# An antibody Fv against a molybdopterin synthase sulfur carrier subunit

The surface covered by this antibody Fv combines a small β-sheet face, its neighboring loops and a C-terminal tail ending in two glycines. It belongs to the molybdopterin synthase sulfur carrier subunit of Leeuwenhoekiella aequorea. Nothing here has been assayed: all structures and binding effects are a model's predictions.

Target: MTITLKYFGQLAEVFETSEETRDLENINVTDLIKEISSGYDLDHIPYQIAVNQRIIDCNEQVNLNDGDTLALLPPFAGG

Starting Fv: VH: EVQLQQSGPELVKPGASVKISCKTSGYTFTDHSLYWVKQSLGKSLEWIGGNLLRIDILTYKQFFKGKATLTVDKSSSTAYMELRSLTSEDSAVYYCARNPDKTKHVMDFWGQGTSVTVSS VL: DIVMTQSQKFMSTSVGDRVSVTCKSSQNILKMLAWYQQKPGQSPKALIYSASNRLSGVPDHFTGSGSGTDFTLTISNVQSADLAEYFCQQTLLYPWTFGGGTKLEIK

Predicted complex (target, then binder):
């Protein structure tokens, strides 16, 4: 399945892009975040996750579908 | 010159729905986030949710998911909040508010408030 | 959700005094804190963003300070017009949560 990733604010600088796509097998949000953050130090950057234009709660288990968009939002991205 | 003009007071029966409007002027509507806040009589402010209009993302406090629905009409620079299945616990003043710019995380301009009274 | 606590519900003071309104967060919010003033019968008015930055038009006798979990709004040389309720709000993570409020009475 194809997932669109969008990075806002400081995270776009960390990942050196504002947007990318990935071809993935069945995955949930938690596992995808672990995969894309591998090799980056994100511990000092607070952020939230939106799936298809809706911010999800940190305890929410969300499975991704083909064509889904996942956005990483640092605090100042909302303004 | 920035103004957020809310619709007038609502007196409704339990089980009904209301839709509160927030018409904005004096700034570019889609460049700012718009938030909604509840204040029951004698109580603190409760953040309900918002539309991050610049990036087209919605956020809700969990308690208000299913109670409130936030929509916008970009052509009229107007935001809406619909409250459904009203009970006496929903009686409050409801505010819309915006942020000043994308670097300042605060609600700098507020509407005048819309009083919703739910009575049997 | 991040819980914001204003331990003083009511405070009473006199014109010319210095008062401090405190706010504590349940977790580190860096400096991502706003302060609001609400006078009776009015909408809230923003005073401070990012813990210490005054918005345009806010009198300089309002001073915000703190970081991490402990924050203070200091009102120096209190005026009769400062009769209001004061709320803190964390702005680090959605949902943005408010403190319970502190009502300032002026004798």
């Amino acid at each position: 399945m194809t997932i669109t990733l969008k990075y806002f604010g400081q995270l776009a600088e960390v990942f050196e892009t504002s947007e990318e796509t990935r071809d993935l097998e069945n995955i949930n949000v938690t596992d995808l975040i672990k995969e894309i953050s591998s090799g980056y130090d994100l511990d000092h950057i607070p952020y939230q996750i939106a799936v298809n234009q809706r911010i999800i709660d940190c305890n929410e288990q969300v499975n991704l579908n083909d064509g889904d968009t996942l956005a990483l939002l640092p605090p100042f991205a909302g303004g | 010159e920035v103004q957020l003009q809310q619709s007038g007071p609502e007196l409704v029966k339990p089980g009904a729905s209301v839709k509160i409007s927030c018409k904005t002027s004096g700034y570019t509507f889609t460049d700012h986030s718009l938030y909604w806040v509840k204040q029951s009589l004698g109580k603190s402010l409760e953040w309900i949710g918002g539309n991050l209009l610049r990036i087209d993302i919605l956020t809700y406090k969990q308690f208000f998911k299913g109670k409130a629905t936030l929509t916008v009409d970009k052509s009229s620079s107007t935001a809406y909040m619909e409250l459904r299945s009203l009970t006496s616990e929903d009686s409050a003043v409801y505010y819309c508010a915006r942020n000043p710019d994308k670097t300042k995380h605060v609600m700098d301009f507020w509407g005048q408030g819309t009083s919703v009274t739910v009575s049997s | 959700d991040i819980v914001m606590t204003q331990s003083q519900k009511f405070m009473s003071t006199s014109v010319g005094d210095r008062v401090s309104v405190t706010c504590k967060s349940s977790q580190n919010i860096l400096k991502m804190l706003a302060w609001y003033q609400q006078k009776p019968g009015q909408s809230p008015k923003a005073l401070i963003y990012s813990a210490s930055n005054r918005l345009s038009g806010v009198p300089d006798h309002f001073t915000g300070s703190g970081s991490g979990t402990d924050f203070t709004l200091t009102i120096s040389n209190v005026q009769s017009a400062d009769l209001a309720e004061y709320f803190c709000q964390q702005t680090l993570l959605y949902p943005w949560t408010f403190g319970g409020g502190t009502k300032l009475e002026i004798k």

Numbering is sequential along each chain. Each step makes its swaps in the working design, the best so far, and is compared with it.

## The CDR-L3 patch and the tail

Heavy-chain H105G with light-chain L93F is predicted to be favorable for binding. Heavy-chain position 105 gives up a hydrogen bond to the target's P75 backbone and most of its contact with F76. Light-chain L93 reaches only target Q48, whereas the broader phenylalanine also covers P46 and Y47. Heavy-chain S33 gains hydrogen bonds to the target's terminal G79. Neither swap can be credited alone, and both enter the working design.

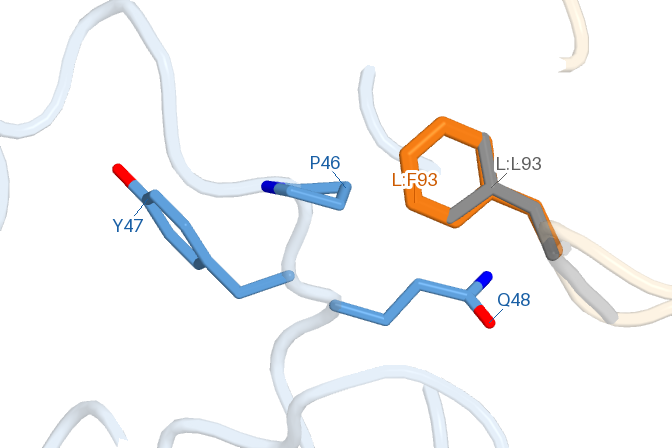
Light-chain L93F beside target P46, Y47 and Q48, with the old side chain gray, the new one orange and target residues blue. Each close-up shows one of several predicted models, with close polar atoms joined by dashes; the text counts only contacts that most of the models share.

For heavy-chain D31S, Y35I and L58V, the predicted affinity is compromised. The first two lose faint contacts with the target's tail. Position 58 loses its backbone pairing with target Q53 and I55 and its contact with R54, and the Fv shifts. The swaps are dropped.

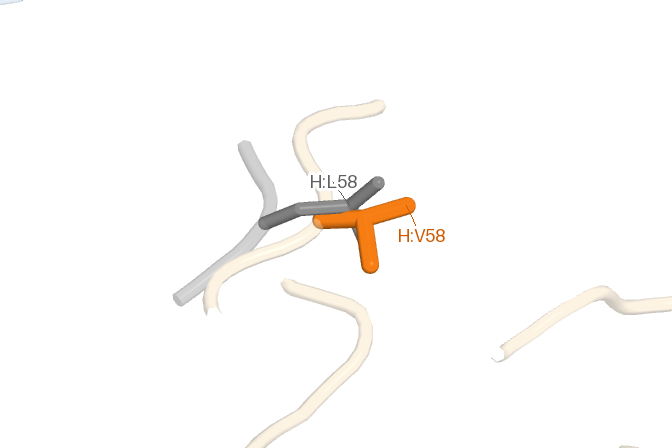
Heavy-chain L58V, with the old binder laid onto the new pose and no target residue near enough to draw.

## CDR-H2 and its neighbors

The heavy-chain I55V, D56T variant shows greatly reduced binding in the model and is discarded. Beforehand, the isoleucine rests on target F8, A77 and G78, and the aspartate hydrogen-bonds to Q53 through both backbone and side chain. The variant has no reliable placement, so its contacts cannot be read.

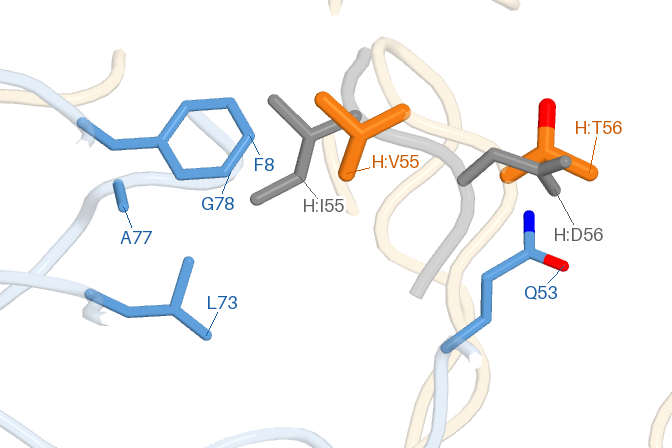
Heavy-chain I55V and D56T laid onto the earlier pose, near target F8, Q53, L73, A77 and G78.

Heavy-chain Y35F with light-chain Y94I is predicted to be strongly unfavorable. The isoleucine preserves the tyrosine's backbone bond to target Q48 and its contact with I55. However, heavy-chain position 35 no longer brushes target G79, and heavy-chain S33 loses its bonds to that residue. A looser hold on the tail may contribute, and neither swap is kept.

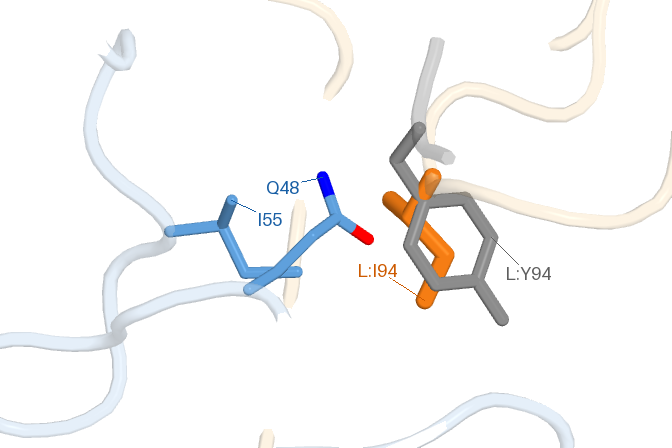
Light-chain Y94I beside target Q48 and I55.

Expected affinity with heavy-chain S33L and D56V is severely compromised. Serine binds the backbone of target G78 and G79, and aspartate binds Q53. Neither hydrocarbon replacement can form a side-chain hydrogen bond, which may be why the model cannot settle on a complex. The working design stands.

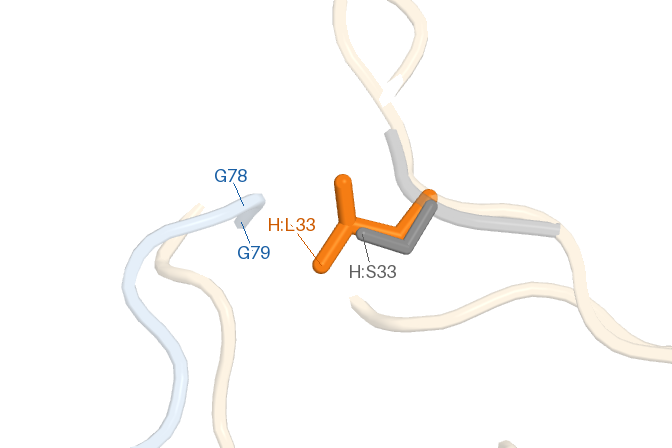
Heavy-chain S33L laid onto the earlier pose, near target G78 and G79.

The heavy-chain L52F, L58W variant shows reduced predicted binding and is set aside. Phenylalanine adds target I55 to the existing G78 contact. Tryptophan retains the backbone pairing with target Q53 and I55 but no longer lies against R54. These modest changes do not clearly explain the decline.

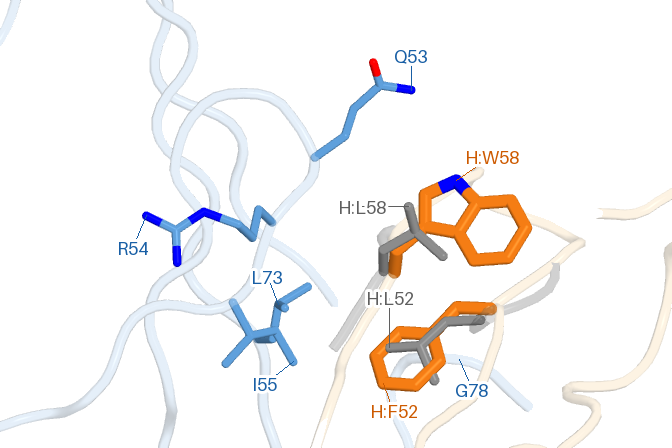
Heavy-chain L52F and L58W near target Q53, R54, I55, L73 and G78.

## The heavy-chain loops around the tail

Heavy-chain D101G with T103D is computed to be favorable. Position 101 grazes target G79 before and after, while D103 settles against F76, which threonine only skims. Removing the charge at 101 might suit the tail's negative terminal carboxylate, though that is an inference. Both swaps are carried forward, despite the loss of one bond from heavy-chain S33 to target G79.

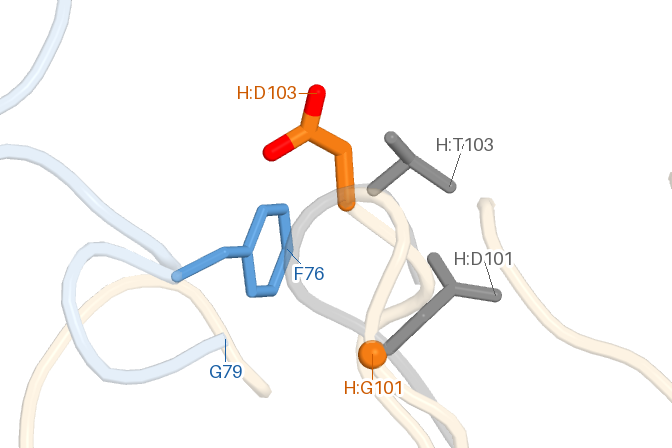
Heavy-chain D101G and T103D beside target F76 and G79.

With heavy-chain R54G, I55V and P100L, predicted affinity is improved. The arginine hardly meets the tail, whereas glycine pairs backbone to backbone with target G78, perhaps because it permits a closer approach. Valine still covers target F8 and G78, and position 100 has no lasting target contact either way. Heavy-chain S33 regains its lost bond, heavy-chain N99 binds target G79, and light-chain T91 reaches target F76.

All three swaps join the working design. Since I55V is tolerated here, suspicion for its earlier setback falls on D56T, although the surroundings differ.

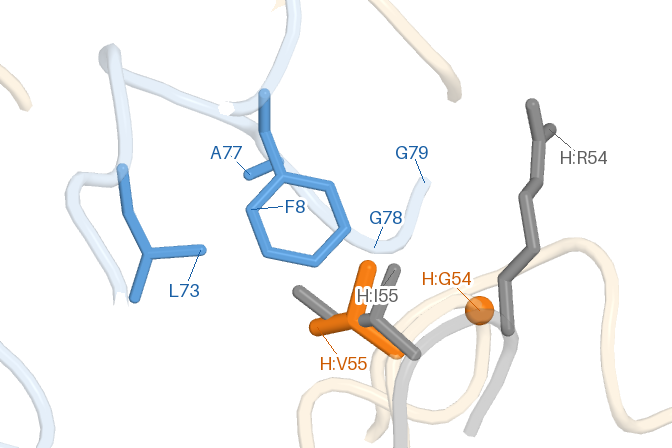
Heavy-chain R54G and I55V near target F8, L73, A77, G78 and G79.

The heavy-chain D56T, G101M, D103Y variant shows sharply reduced predicted binding and is rejected. In the working design, the backbone of heavy-chain D56 binds target Q53, while positions 101 and 103 lightly touch the tail. No dependable complex emerges, as with each earlier β-branched replacement at 56. Such branching may disfavor the loop's shape, but accompanying swaps obscure the cause.

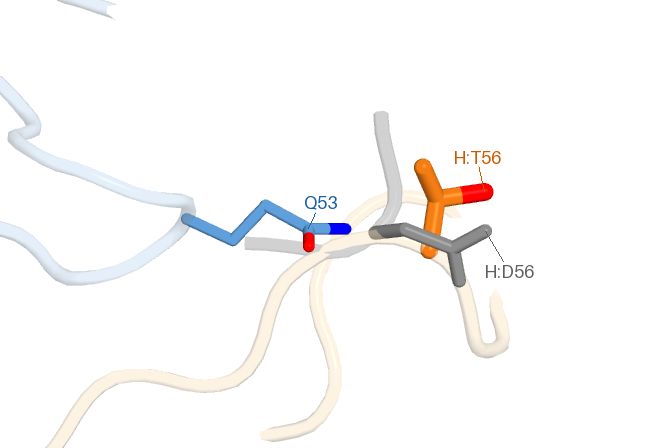
Heavy-chain D56T laid onto the earlier pose, near target Q53.

## The light-chain rim and the heavy-chain center

Light-chain L30M with K31N is predicted to be neutral for binding. Neither original residue holds a contact with the target. Methionine just reaches target P46 and asparagine stays clear, consistent with a peripheral site. The working design is unchanged.

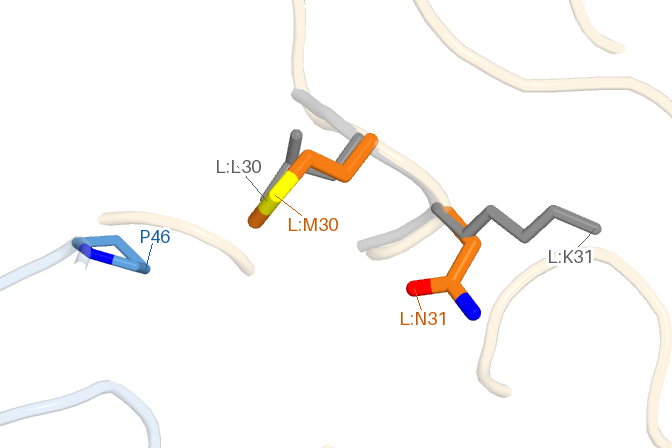
Light-chain L30M and K31N near target P46.

For heavy-chain S33F and L58I, modelled affinity is heavily compromised. The Fv shifts, and phenylalanine lies on target F8 and L73 in place of serine's bonds to the tail. Position 58 loses its backbone pairing with target Q53 and I55, and heavy-chain G54 releases target G78. The new hydrophobic contact apparently cannot repay these losses, and the swaps are dropped.

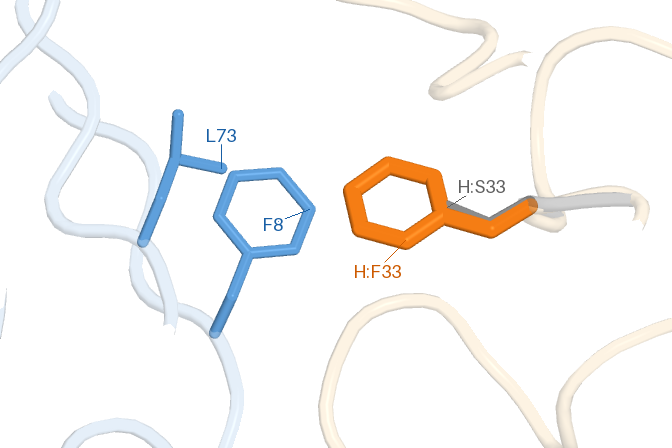
Heavy-chain S33F near target F8 and L73, with the old binder laid onto the new pose.

The heavy-chain S33N, V55Y, K104F variant shows much weaker predicted binding and is discarded. It enlarges the serine that holds the tail and the valine on target F8 and G78, and replaces a lysine that skims F76. Crowding is plausible, but the placement is too uncertain to confirm it.

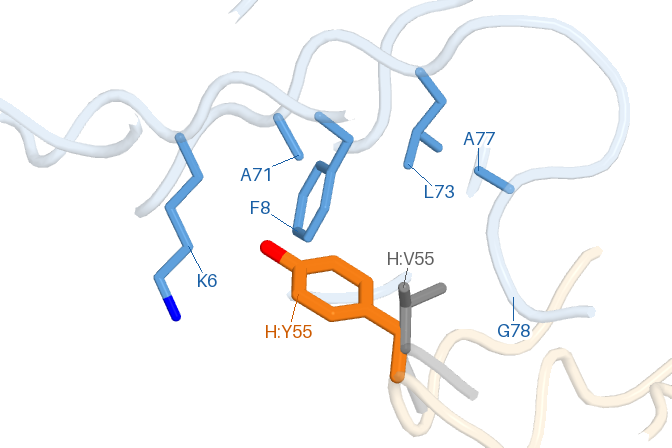
Heavy-chain V55Y laid onto the earlier pose, near target F8, L73, A77 and G78.

Light-chain L30M with M32L is expected to be neutral. Methionine at 30 now rests on target P46, and leucine at 32 covers P75 and F76 just as methionine does. Either hydrophobic side chain seems to suit this ring-rich patch. Neither swap is adopted.

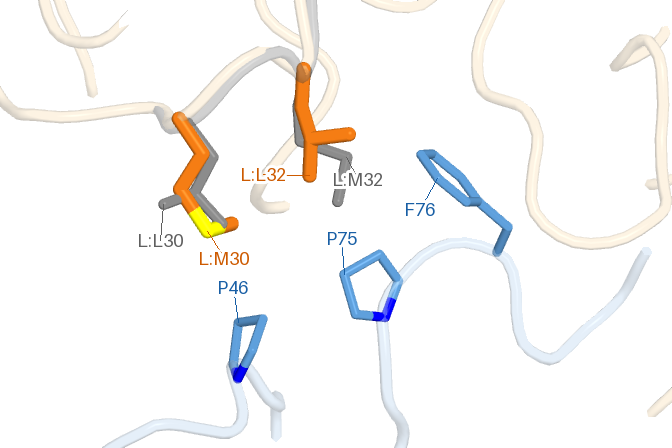
Light-chain L30M and M32L beside target P46, P75 and F76.

## CDR-H2 along the sheet

Predicted affinity for heavy-chain L52V, I57V and G101A is badly compromised. Position 52 trades light contacts with target I55, A77 and G78 for F8, and alanine at 101 leaves the tail. Valine at 57 keeps target Q53, I55 and L73 but loses A50 and R54, suggesting a less complete fit. Heavy-chain S33 and L58 also lose hydrogen bonds. The working design stays.

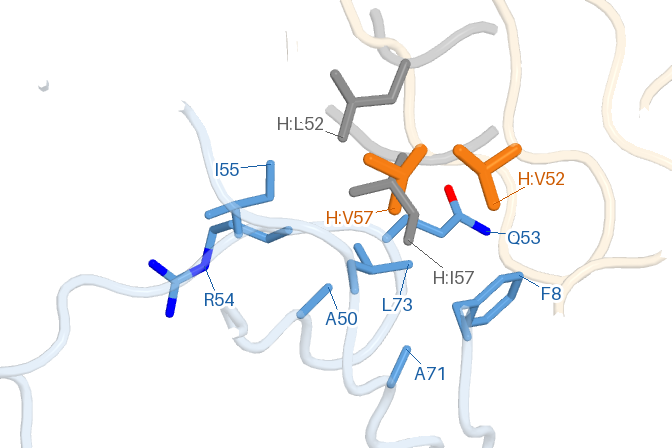
Heavy-chain L52V and I57V near target F8, A50, Q53, R54, I55 and L73.

The heavy-chain L58T, light-chain F93V variant shows greatly reduced binding in the model and is not kept. Threonine preserves the backbone pairing with target Q53 and I55. Valine, however, reaches only target Q48, giving up P46 and Y47. This points toward the value of the aromatic ring without isolating it.

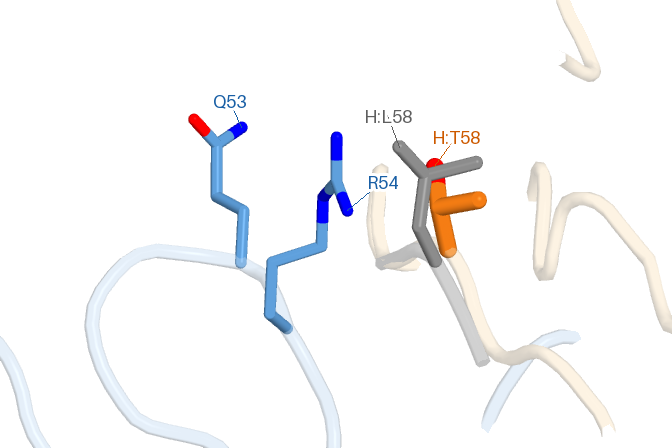
Heavy-chain L58T beside target Q53 and R54.

## What the target asks of a binder

The best design carries heavy-chain R54G, I55V, P100L, D101G, T103D and H105G with light-chain L93F. Its modelled interface is confident, and it is predicted to bind far better than the starting Fv.

Final Fv: VH: EVQLQQSGPELVKPGASVKISCKTSGYTFTDHSLYWVKQSLGKSLEWIGGNLLGVDILTYKQFFKGKATLTVDKSSSTAYMELRSLTSEDSAVYYCARNLGKDKGVMDFWGQGTSVTVSS VL: DIVMTQSQKFMSTSVGDRVSVTCKSSQNILKMLAWYQQKPGQSPKALIYSASNRLSGVPDHFTGSGSGTDFTLTISNVQSADLAEYFCQQTLFYPWTFGGGTKLEIK

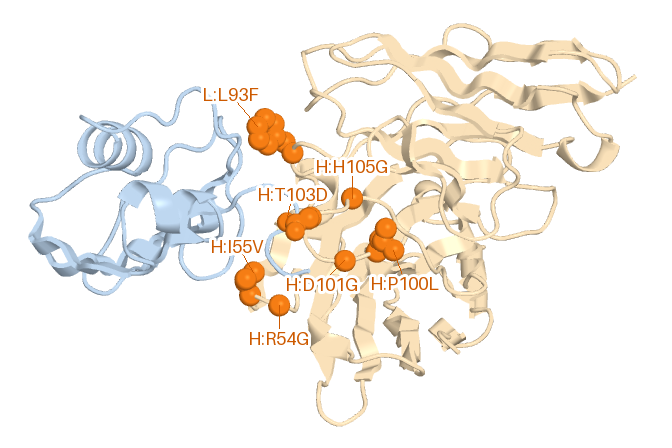
The final complex, with the target pale blue, the binder pale orange and side chains that differ from the start as orange spheres.

The predictions favor meeting the target's glycine tail with compact residues and hydrogen bonds, from heavy-chain S33, G54 and N99, with glycine nearby at 101. Along the sheet, they favor aliphatic heavy-chain V55 on target F8 and heavy-chain I57 across target A50, I55 and L73. Heavy-chain D56 and L58 supply backbone bonds to the target's Q53–I55 stretch, and heavy-chain K65 adds a salt bridge to target E60.

On the light chain, they favor aromatic F93 over target P46–Q48, Y94 against Q48, and hydrophobic cover for target P75 and F76, shared among M32, T91 and W96. Light-chain positions 30–32 appear tolerant of the swaps tried.

Because the swaps come in groups, the cautions are inferences. The predictions argue against enlarging heavy-chain S33, placing β-branched residues at heavy-chain 56, replacing heavy-chain Y35 or L58, and shrinking heavy-chain I57 or light-chain F93.